Researcher: The target is an SMI1/KNR4 family protein from Thermoactinomyces, or possibly one domain of it. The site is an acidic surface of helices, strands and loops, with some hydrophobic side chains among the charges.

The target sequence is: MIEFRILEETEKPADDELAEVEEHCEIKLPPDFVRFYSQYDMPENLEGEIYIKAKGYPYPLQLDGFYLPDQMIEEYDVRLDEDESIQSKGKLIPFAFDSSINQYCFFYPANNENDPIIVWVDSNHAAQDLFRENKFNPEAVVVVRKTFKQFLEDLYI

The starting design, an 84-residue minibinder, is: SRRLRKNIAFMRFIIRIILRRIEESGDPALADLRRQLLYVLEEVSDDDLEDAVEDVVEDFAEDDSMEAKILRYYFVRFRRLIHR

Predicted structure:
């Protein structure tokens, strides 16, 4: 399990940064993510190679960094602007990225604003390609973990 | 501030991605872009980063390479985020 640096008191984020994400995207962020953001340094780049394995994907997935809250909003808006119809399937809230700008997202099924799963979205697929019928397109979207806590715990070097 | 520091670091990360793409392609048409981005990473302070990247973006405003497009796309977002 990877350990992140604990923030000094003077480094702690303002209380309303994550509230803006929740308000804009109309979802509730996982309590474990809120705690992580408030207590740990979210490094801009993870200088070492950091990975997580996911069922149904033949290679370890790479992680390079975490978005800031205003970046999370920007990435959410960009995908929604690309294909507004994606919201009928659910919401994808990007929170982290790899060195190819593939994105780790919280996925909230339609009509559920709580308890998202963690998915990885391939940057080579447009928003309209993420679903086939009512299921994820497995070439574009990989289910990684059911909770943010499990996601953090299973990161390795 | 932490927010400003992280946005600056992300812009520098994007520049490093672009440089890696140029090196892997070996495309001689990207030599000037490569040279200018290396200068930004190696010589430009955090305080001057916005202006330095803006100058590169303007120099390559009509360049249709994927590398110039990536740079313009992320610079627009960087500027928006640091001035919010």
């Amino acid at each position: 399990m990877i350990e992140f640096r604990i923030l000094e008191e003077t480094e702690k984020p303002a209380d309303d940064e994550l509230a803006e994400v929740e308000e804009h995207c109309e979802i509730k962020l996982p309590p474990d993510f809120v705690r992580f953001y408030s207590q740990y340094d979210m490094p801009e780049n993870l200088e070492g190679e950091i990975y997580i394995k996911a069922k149904g994907y033949p290679y370890p997935l790479q992680l390079d960094g975490f978005y800031l809250p205003d970046q999370m909003i920007e990435e959410y808006d960009v995908r929604l602007d690309e294909d507004e119809s994606i919201q009928s399937k659910g919401k994808l809230i990007p929170f982290a990225f790899d060195s190819s700008i593939n994105q780790y997202c919280f996925f909230y099924p339609a009509n559920n604003e709580n308890d998202p799963i963690i998915v990885w979205v391939d940057s080579n697929h447009a928003a309209q390609d993420l679903f086939r019928e009512n299921k994820f397109n497995p070439e574009a979207v990989v289910v990684v973990r059911k909770t943010f806590k499990q996601f953090l715990e299973d990161l390795y070097i | 501030s932490r927010r400003l520091r992280k946005n600056i670091a992300f812009m520098r990360f994007i520049i490093r991605i672009i440089l890696r793409r140029i090196e892997e392609s070996g495309d001689p048409a990207l030599a000037d872009l490569r040279r200018q981005l290396l200068y930004v990473l190696e010589e430009v302070s955090d305080d001057d980063l916005e202006d330095a990247v803006e100058d590169v973006v303007e120099d390559f405003a009509e360049d249709d390479s994927m590398e110039a497009k990536i740079l313009r796309y992320y610079f627009v977002r960087f500027r928006r985020l640091i001035h919010r």

How do they meet?

Modeller: Mainly through the binder's helix 1, whose F10, F13 and I17 lie against a patch including the target's Y67, F97 and I101. Basic residues on helices 1 and 4 pair with the surrounding acids. All structures and outcomes here are computed, not measured. Each candidate mutates the binder and is compared with the incumbent, the best design so far.

Researcher: Does F to S at position 13, in helix 1, leave binding intact?

Modeller: Yes, and it greatly improves predicted binding, so this becomes the incumbent. F13 rests against the target's N45, D64, F97 and I101, while serine meets only E44. The binder shifts: its N7 gains a hydrogen bond to the target's D70 and its I14 reaches F97, though its K6 loses D41 and E44. The bulky ring may have kept the helix from settling.

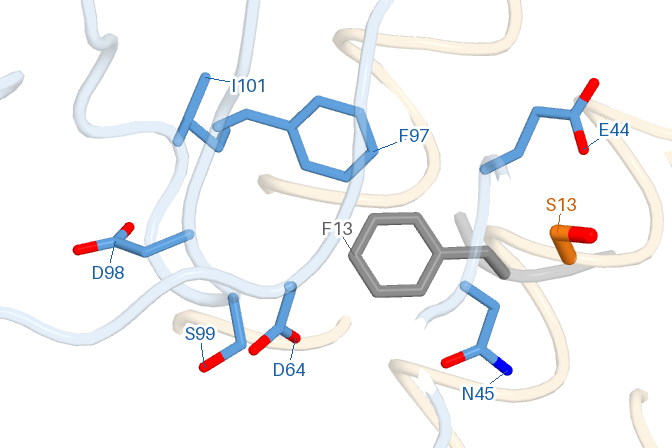
F to S at position 13, with the old side chain gray, the new one orange, and target residues including E44 and F97 blue. In every panel, a dashed line is a polar contact in that particular model; the description keeps to bonds found in a majority of the models.

Researcher: After I to E at position 17, how well does it bind?

Modeller: Probably far less well, and the incumbent stays. I17, a turn further along helix 1, lies against the target's N45 and S99. With glutamate, the binder cannot be placed reliably. Pushing a negative charge toward an acidic surface is a plausible cause.

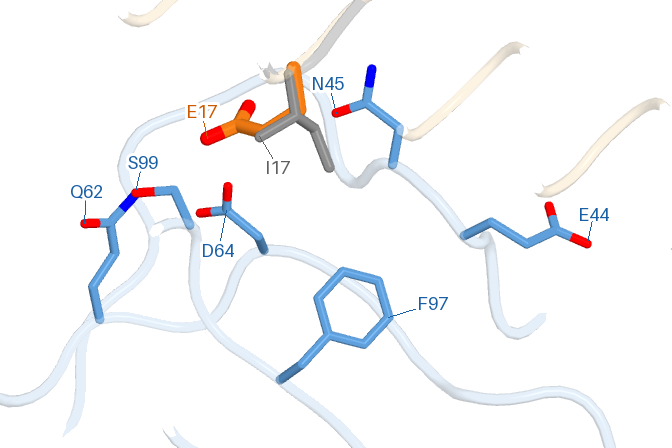
I to E at position 17, laid onto the earlier pose, near the target's N45, D64 and S99.

Researcher: True or false: with F to L at position 10 and S to A at position 13, it no longer matches the incumbent.

Modeller: True, predicted binding is much weaker. Leucine keeps the target's E44, Q71 and F97 but loses Y67, while alanine adds N45. The binder's R20 and Y73 also lose hydrogen bonds to N45 and Q103. The missing aromatic contact may matter, but this pair cannot separate the two mutations.

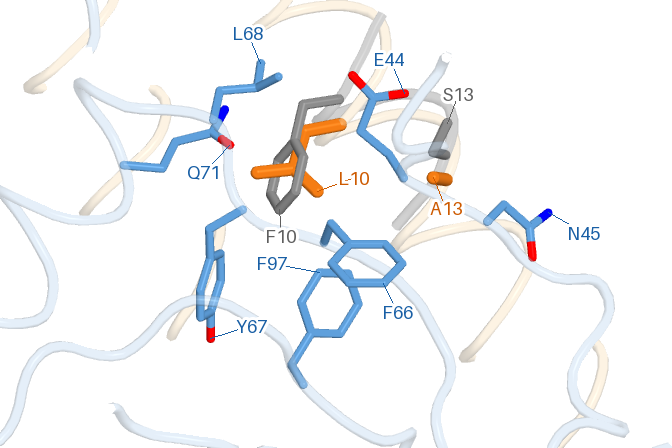
F to L at position 10 and S to A at position 13, near the target's E44, Y67 and F97.

Researcher: N to Q at position 7: good idea or bad idea?

Modeller: Good idea. Predicted affinity rises, and Q7 joins S13 in the incumbent. Both amides hydrogen-bond from helix 1 to the target's D70 and Q71, and the binder's R21 actually loses a bond to the S99 backbone. The contacts don't explain the gain, though glutamine generally suits helices better than asparagine.

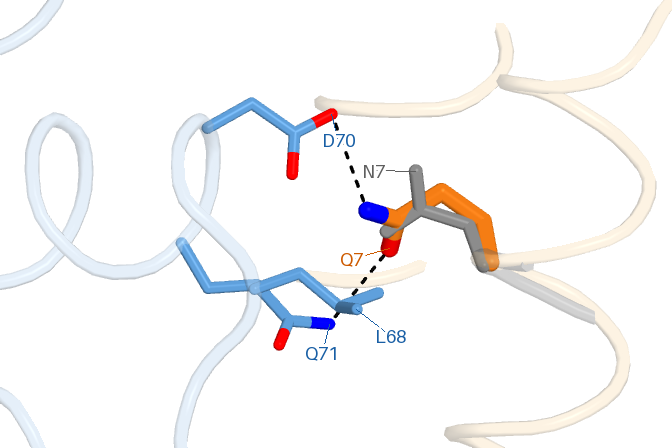
N to Q at position 7, beside the target's L68, D70 and Q71.

Researcher: Does binding survive Y to E at position 73, in helix 4?

Modeller: No, it is predicted to suffer badly. Tyrosine lies against the target's E75 and I101 and hydrogen-bonds to E75 and Q103. Glutamate only grazes V78, and the binder's I14, I17 and M66 lose contacts too. Replacing a broad ring and its hydroxyl with an acid near E75 probably loosens the fit.

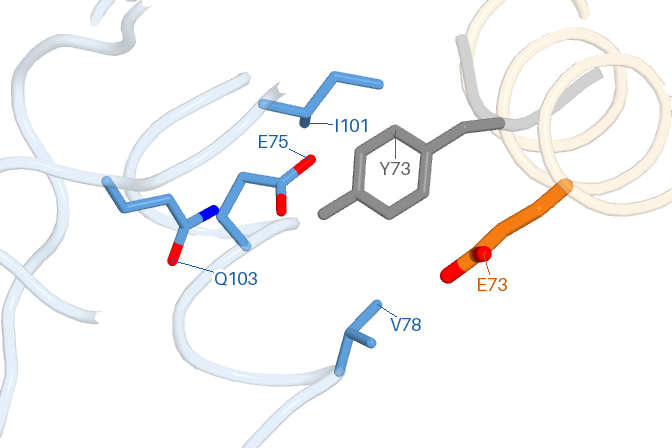
Y to E at position 73, with the target's E75, V78, I101 and Q103.

Researcher: How well does it bind after E to R at position 24 and I to V at position 70?

Modeller: Probably better, and both are carried forward. On helix 1, E24 sits near the target's like-charged E49, whereas arginine lies against it and forms a salt bridge. On helix 4, valine keeps isoleucine's contact with the target's I101. The binder's I17 gains F97 while its M66 loses I101. Turning repulsion into attraction is the likelier explanation, but neither mutation is isolated.

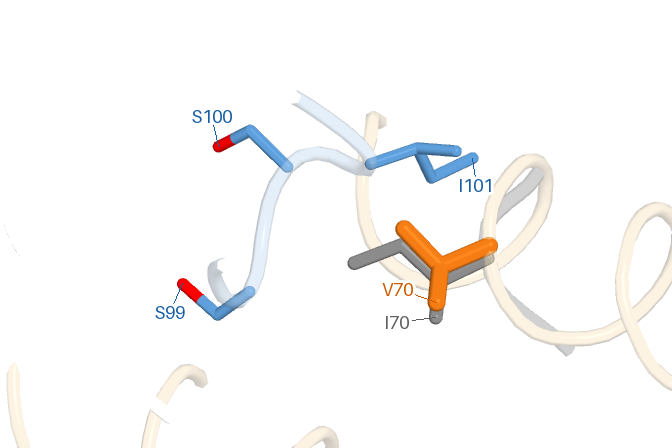
I to V at position 70, beside the target's S99, S100 and I101.

Researcher: True or false: with F to Y at position 10, it falls behind the incumbent.

Modeller: True, far behind in the prediction. F10 nestles among the target's E44, Y67, L68, Q71 and F97. Tyrosine adds just a hydroxyl, yet no dependable binding arrangement emerges. The pocket may lack room or a partner for that polar group.

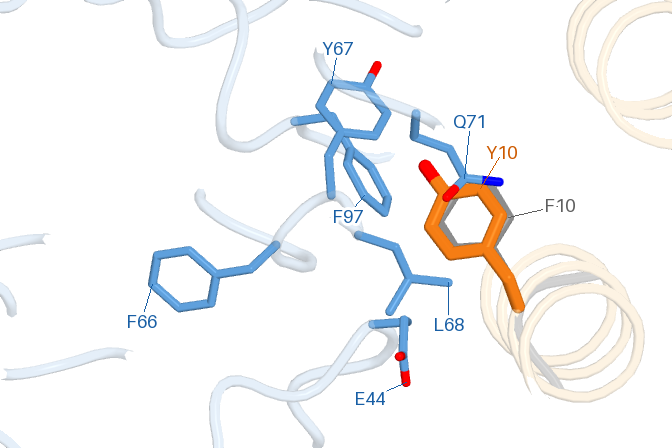
F to Y at position 10, laid onto the earlier pose, among the target's Y67, L68 and F97.

Researcher: K to L at position 6 with R to K at position 16: good or bad for binding?

Modeller: Bad; predicted binding drops, so neither is kept. Both sit in helix 1. K6 forms a salt bridge with the target's E17, while leucine merely brushes L68. R16's faint contact with the target's N45 disappears, and the binder's Y74 loses I101. This candidate alone cannot apportion the blame.

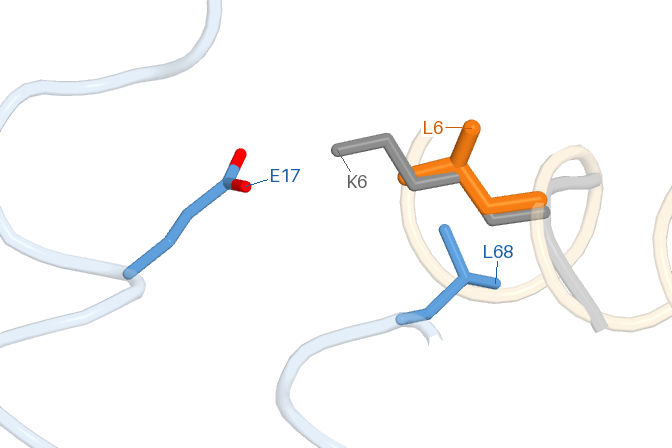
K to L at position 6, with the target's E17 and L68.

Researcher: Does V in place of F at position 10 leave binding intact?

Modeller: No, it severely impairs predicted binding, and the binder's placement becomes uncertain. Valine is hydrophobic, but presumably too short to span the target's Y67, L68 and F97 as the ring does. Together with the tyrosine result, this suggests that both shape and chemistry count.

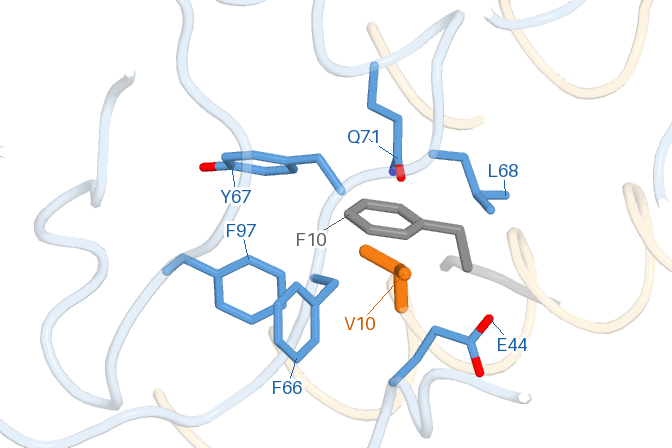
F to V at position 10, near the target's Y67, L68, Q71 and F97.

Researcher: After A to E at position 29, how well does it bind?

Modeller: Probably about as well, so the incumbent stands. Neither residue at this helix 2 position makes lasting contact with the target, which may be why an acid is tolerated. The binder's R84 loses its salt bridge to the target's E74 without evident cost.

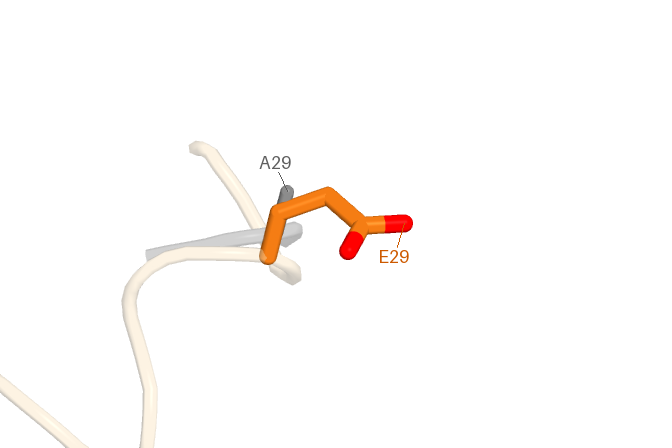
A to E at position 29, with no target residue close enough to be drawn.

Researcher: True or false: with S to M at position 13, it binds less well than the incumbent.

Modeller: False; it is expected to bind about equally well, and serine stays. Methionine keeps the target's E44 and adds F97, and the binder's R16 gains a salt bridge to E44. However, its F10 loses E44 and its I17 loses N45. A flexible chain apparently fits where the original rigid ring was a hindrance.

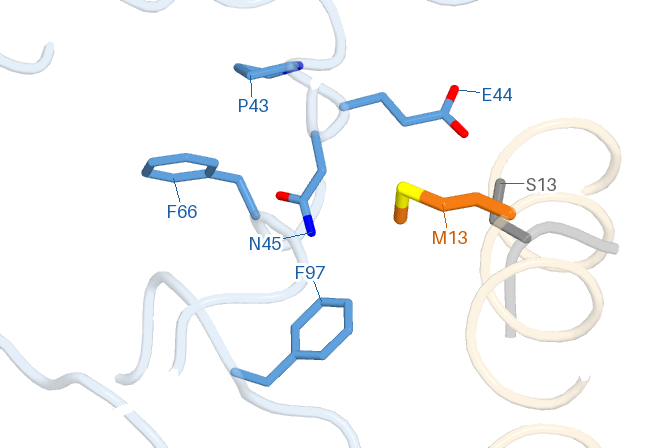
S to M at position 13, near the target's E44, N45 and F97.

Researcher: K to L at position 6 on its own: good idea or bad?

Modeller: Bad idea; predicted binding drops sharply. The salt bridge to the target's E17 gives way to glancing contacts with D41 and L68. The binder's F10, I17 and R21 also lose E44, N45 and S100, respectively. So leucine is harmful without the mutation at position 16, perhaps because it unsettles how helix 1 sits.

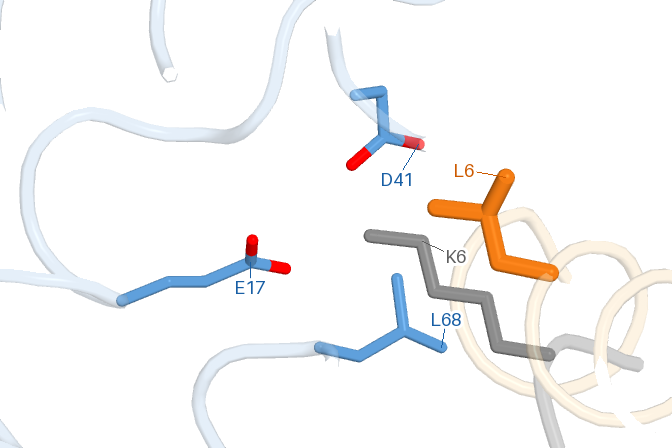
K to L at position 6, with the target's E17, D41 and L68.

Researcher: Is binding intact with I to H at position 17 and M to L at position 66?

Modeller: No, it is predicted to be far weaker. I17 touches the target's N45, D64, F97 and S99, but histidine retains only D64. On helix 4, M66 rests on the target's S100, while leucine only skims S99 and S100. The binder's F10 and S13 lose E44 too. Trouble with a polar residue at 17 would fit the glutamate result, but either mutation could contribute.

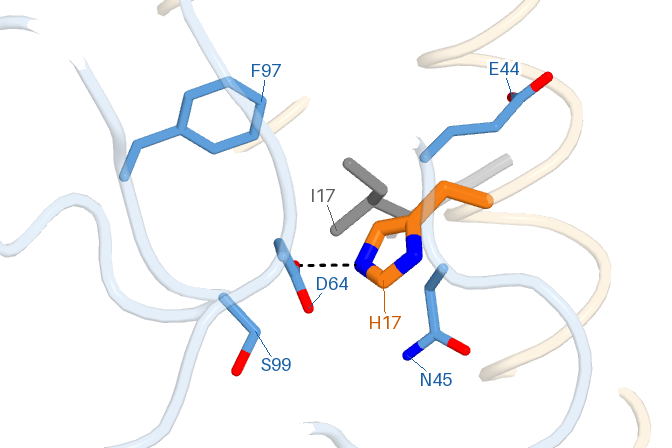
I to H at position 17, near the target's N45, D64, F97 and S99.

Researcher: How well does it bind after K to E at position 6?

Modeller: Probably about as well as before, and lysine remains. That is surprising, because the salt bridge to the target's E17 becomes a meeting of like charges. Losing the bridge therefore seems insufficient to explain leucine's penalty. This position may simply prefer a polar side chain of either charge.

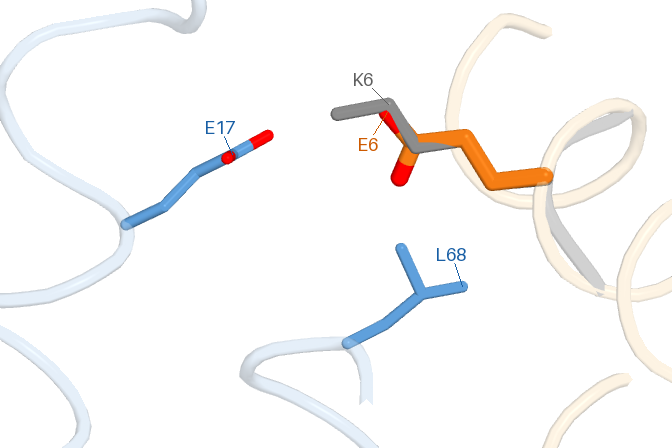
K to E at position 6, with the target's E17 and L68.

Researcher: True or false: with R to N at position 2, it no longer keeps up with the incumbent.

Modeller: False; predicted binding is about the same, and the incumbent is unchanged. R2, at the start of helix 1, also pairs with the target's E17, while asparagine finds no regular partner. An ion pair at the rim, probably exposed to water, may contribute little.

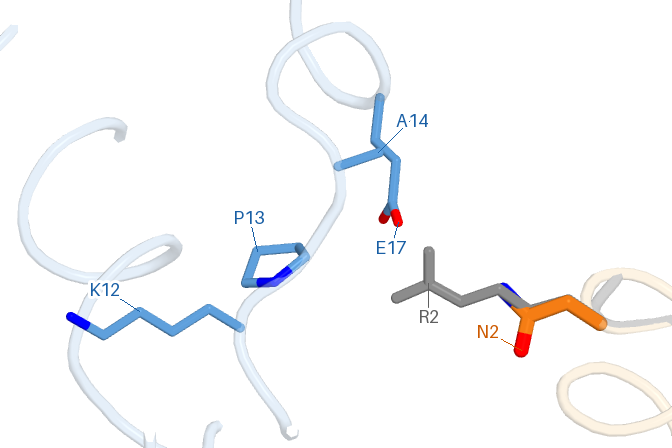
R to N at position 2, near the target's K12, P13, A14 and E17.

Researcher: R to K at position 2 with F to R at position 10: good or bad?

Modeller: Bad; predicted binding falls steeply, with no trustworthy placement of the binder. Position 2 stays positive and has already tolerated asparagine, so suspicion falls on position 10, though it is not isolated. Arginine would put a charge where the ring meets the target's Y67, L68 and F97.

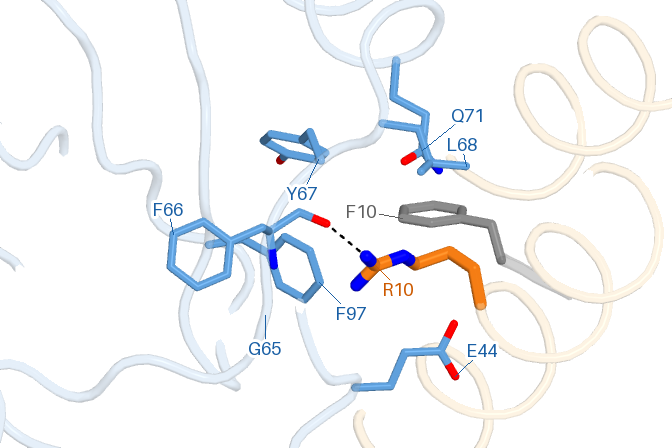
F to R at position 10, near the target's E44, Y67, L68 and F97.

Researcher: Does R to H at position 2 leave binding intact?

Modeller: Yes, essentially untouched in the prediction, and the incumbent stays. Histidine makes only slight contact with the target's E17, and the binder's R84 switches its salt bridge from E74 to D70. Again, the ion pair at position 2 looks dispensable.

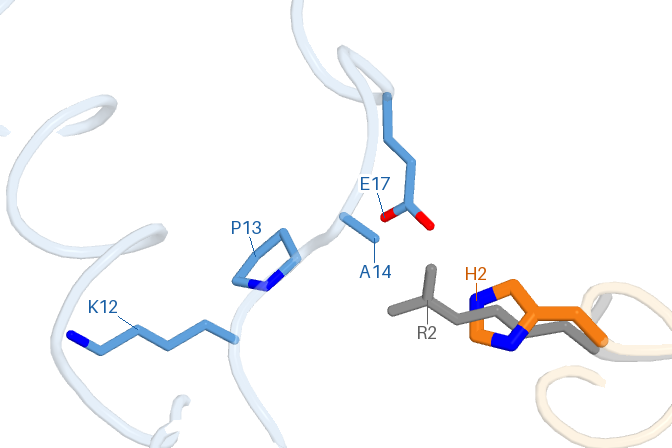
R to H at position 2, near the target's P13, A14 and E17.

Researcher: Which design is best overall?

Modeller: The one carrying Q7, S13, R24 and V70. Its interface is confidently modelled, and it is predicted to bind far better than the start.

Its sequence is: SRRLRKQIAFMRSIIRIILRRIERSGDPALADLRRQLLYVLEEVSDDDLEDAVEDVVEDFAEDDSMEAKVLRYYFVRFRRLIHR

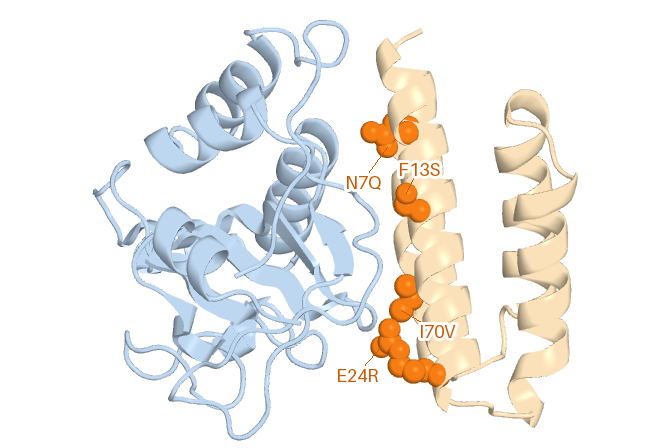
The whole final complex, target pale blue and binder pale orange, with side chains that differ from the start as orange spheres.

Researcher: What does this target want from a binder?

Modeller: The predictions favor phenylalanine at binder position 10, against the target's Y67, L68 and F97, with hydrophobic isoleucine at 17 and tyrosine at 73, which meets E75 and I101. Position 13 does well with small serine or flexible methionine, and position 7 with glutamine hydrogen-bonding to the target's Q71. Arginine at 24, facing the target's E49, is favored together with valine at 70.

They disfavor replacing F10, restoring the ring at 13, putting glutamate at 17 or 73, and placing leucine at 6. Positive residues complement this acidic surface, but the binder's salt bridges to the target's E17 appear individually expendable. The modelled interface depends more on well-fitted central side chains than on any one of those charges at its edge.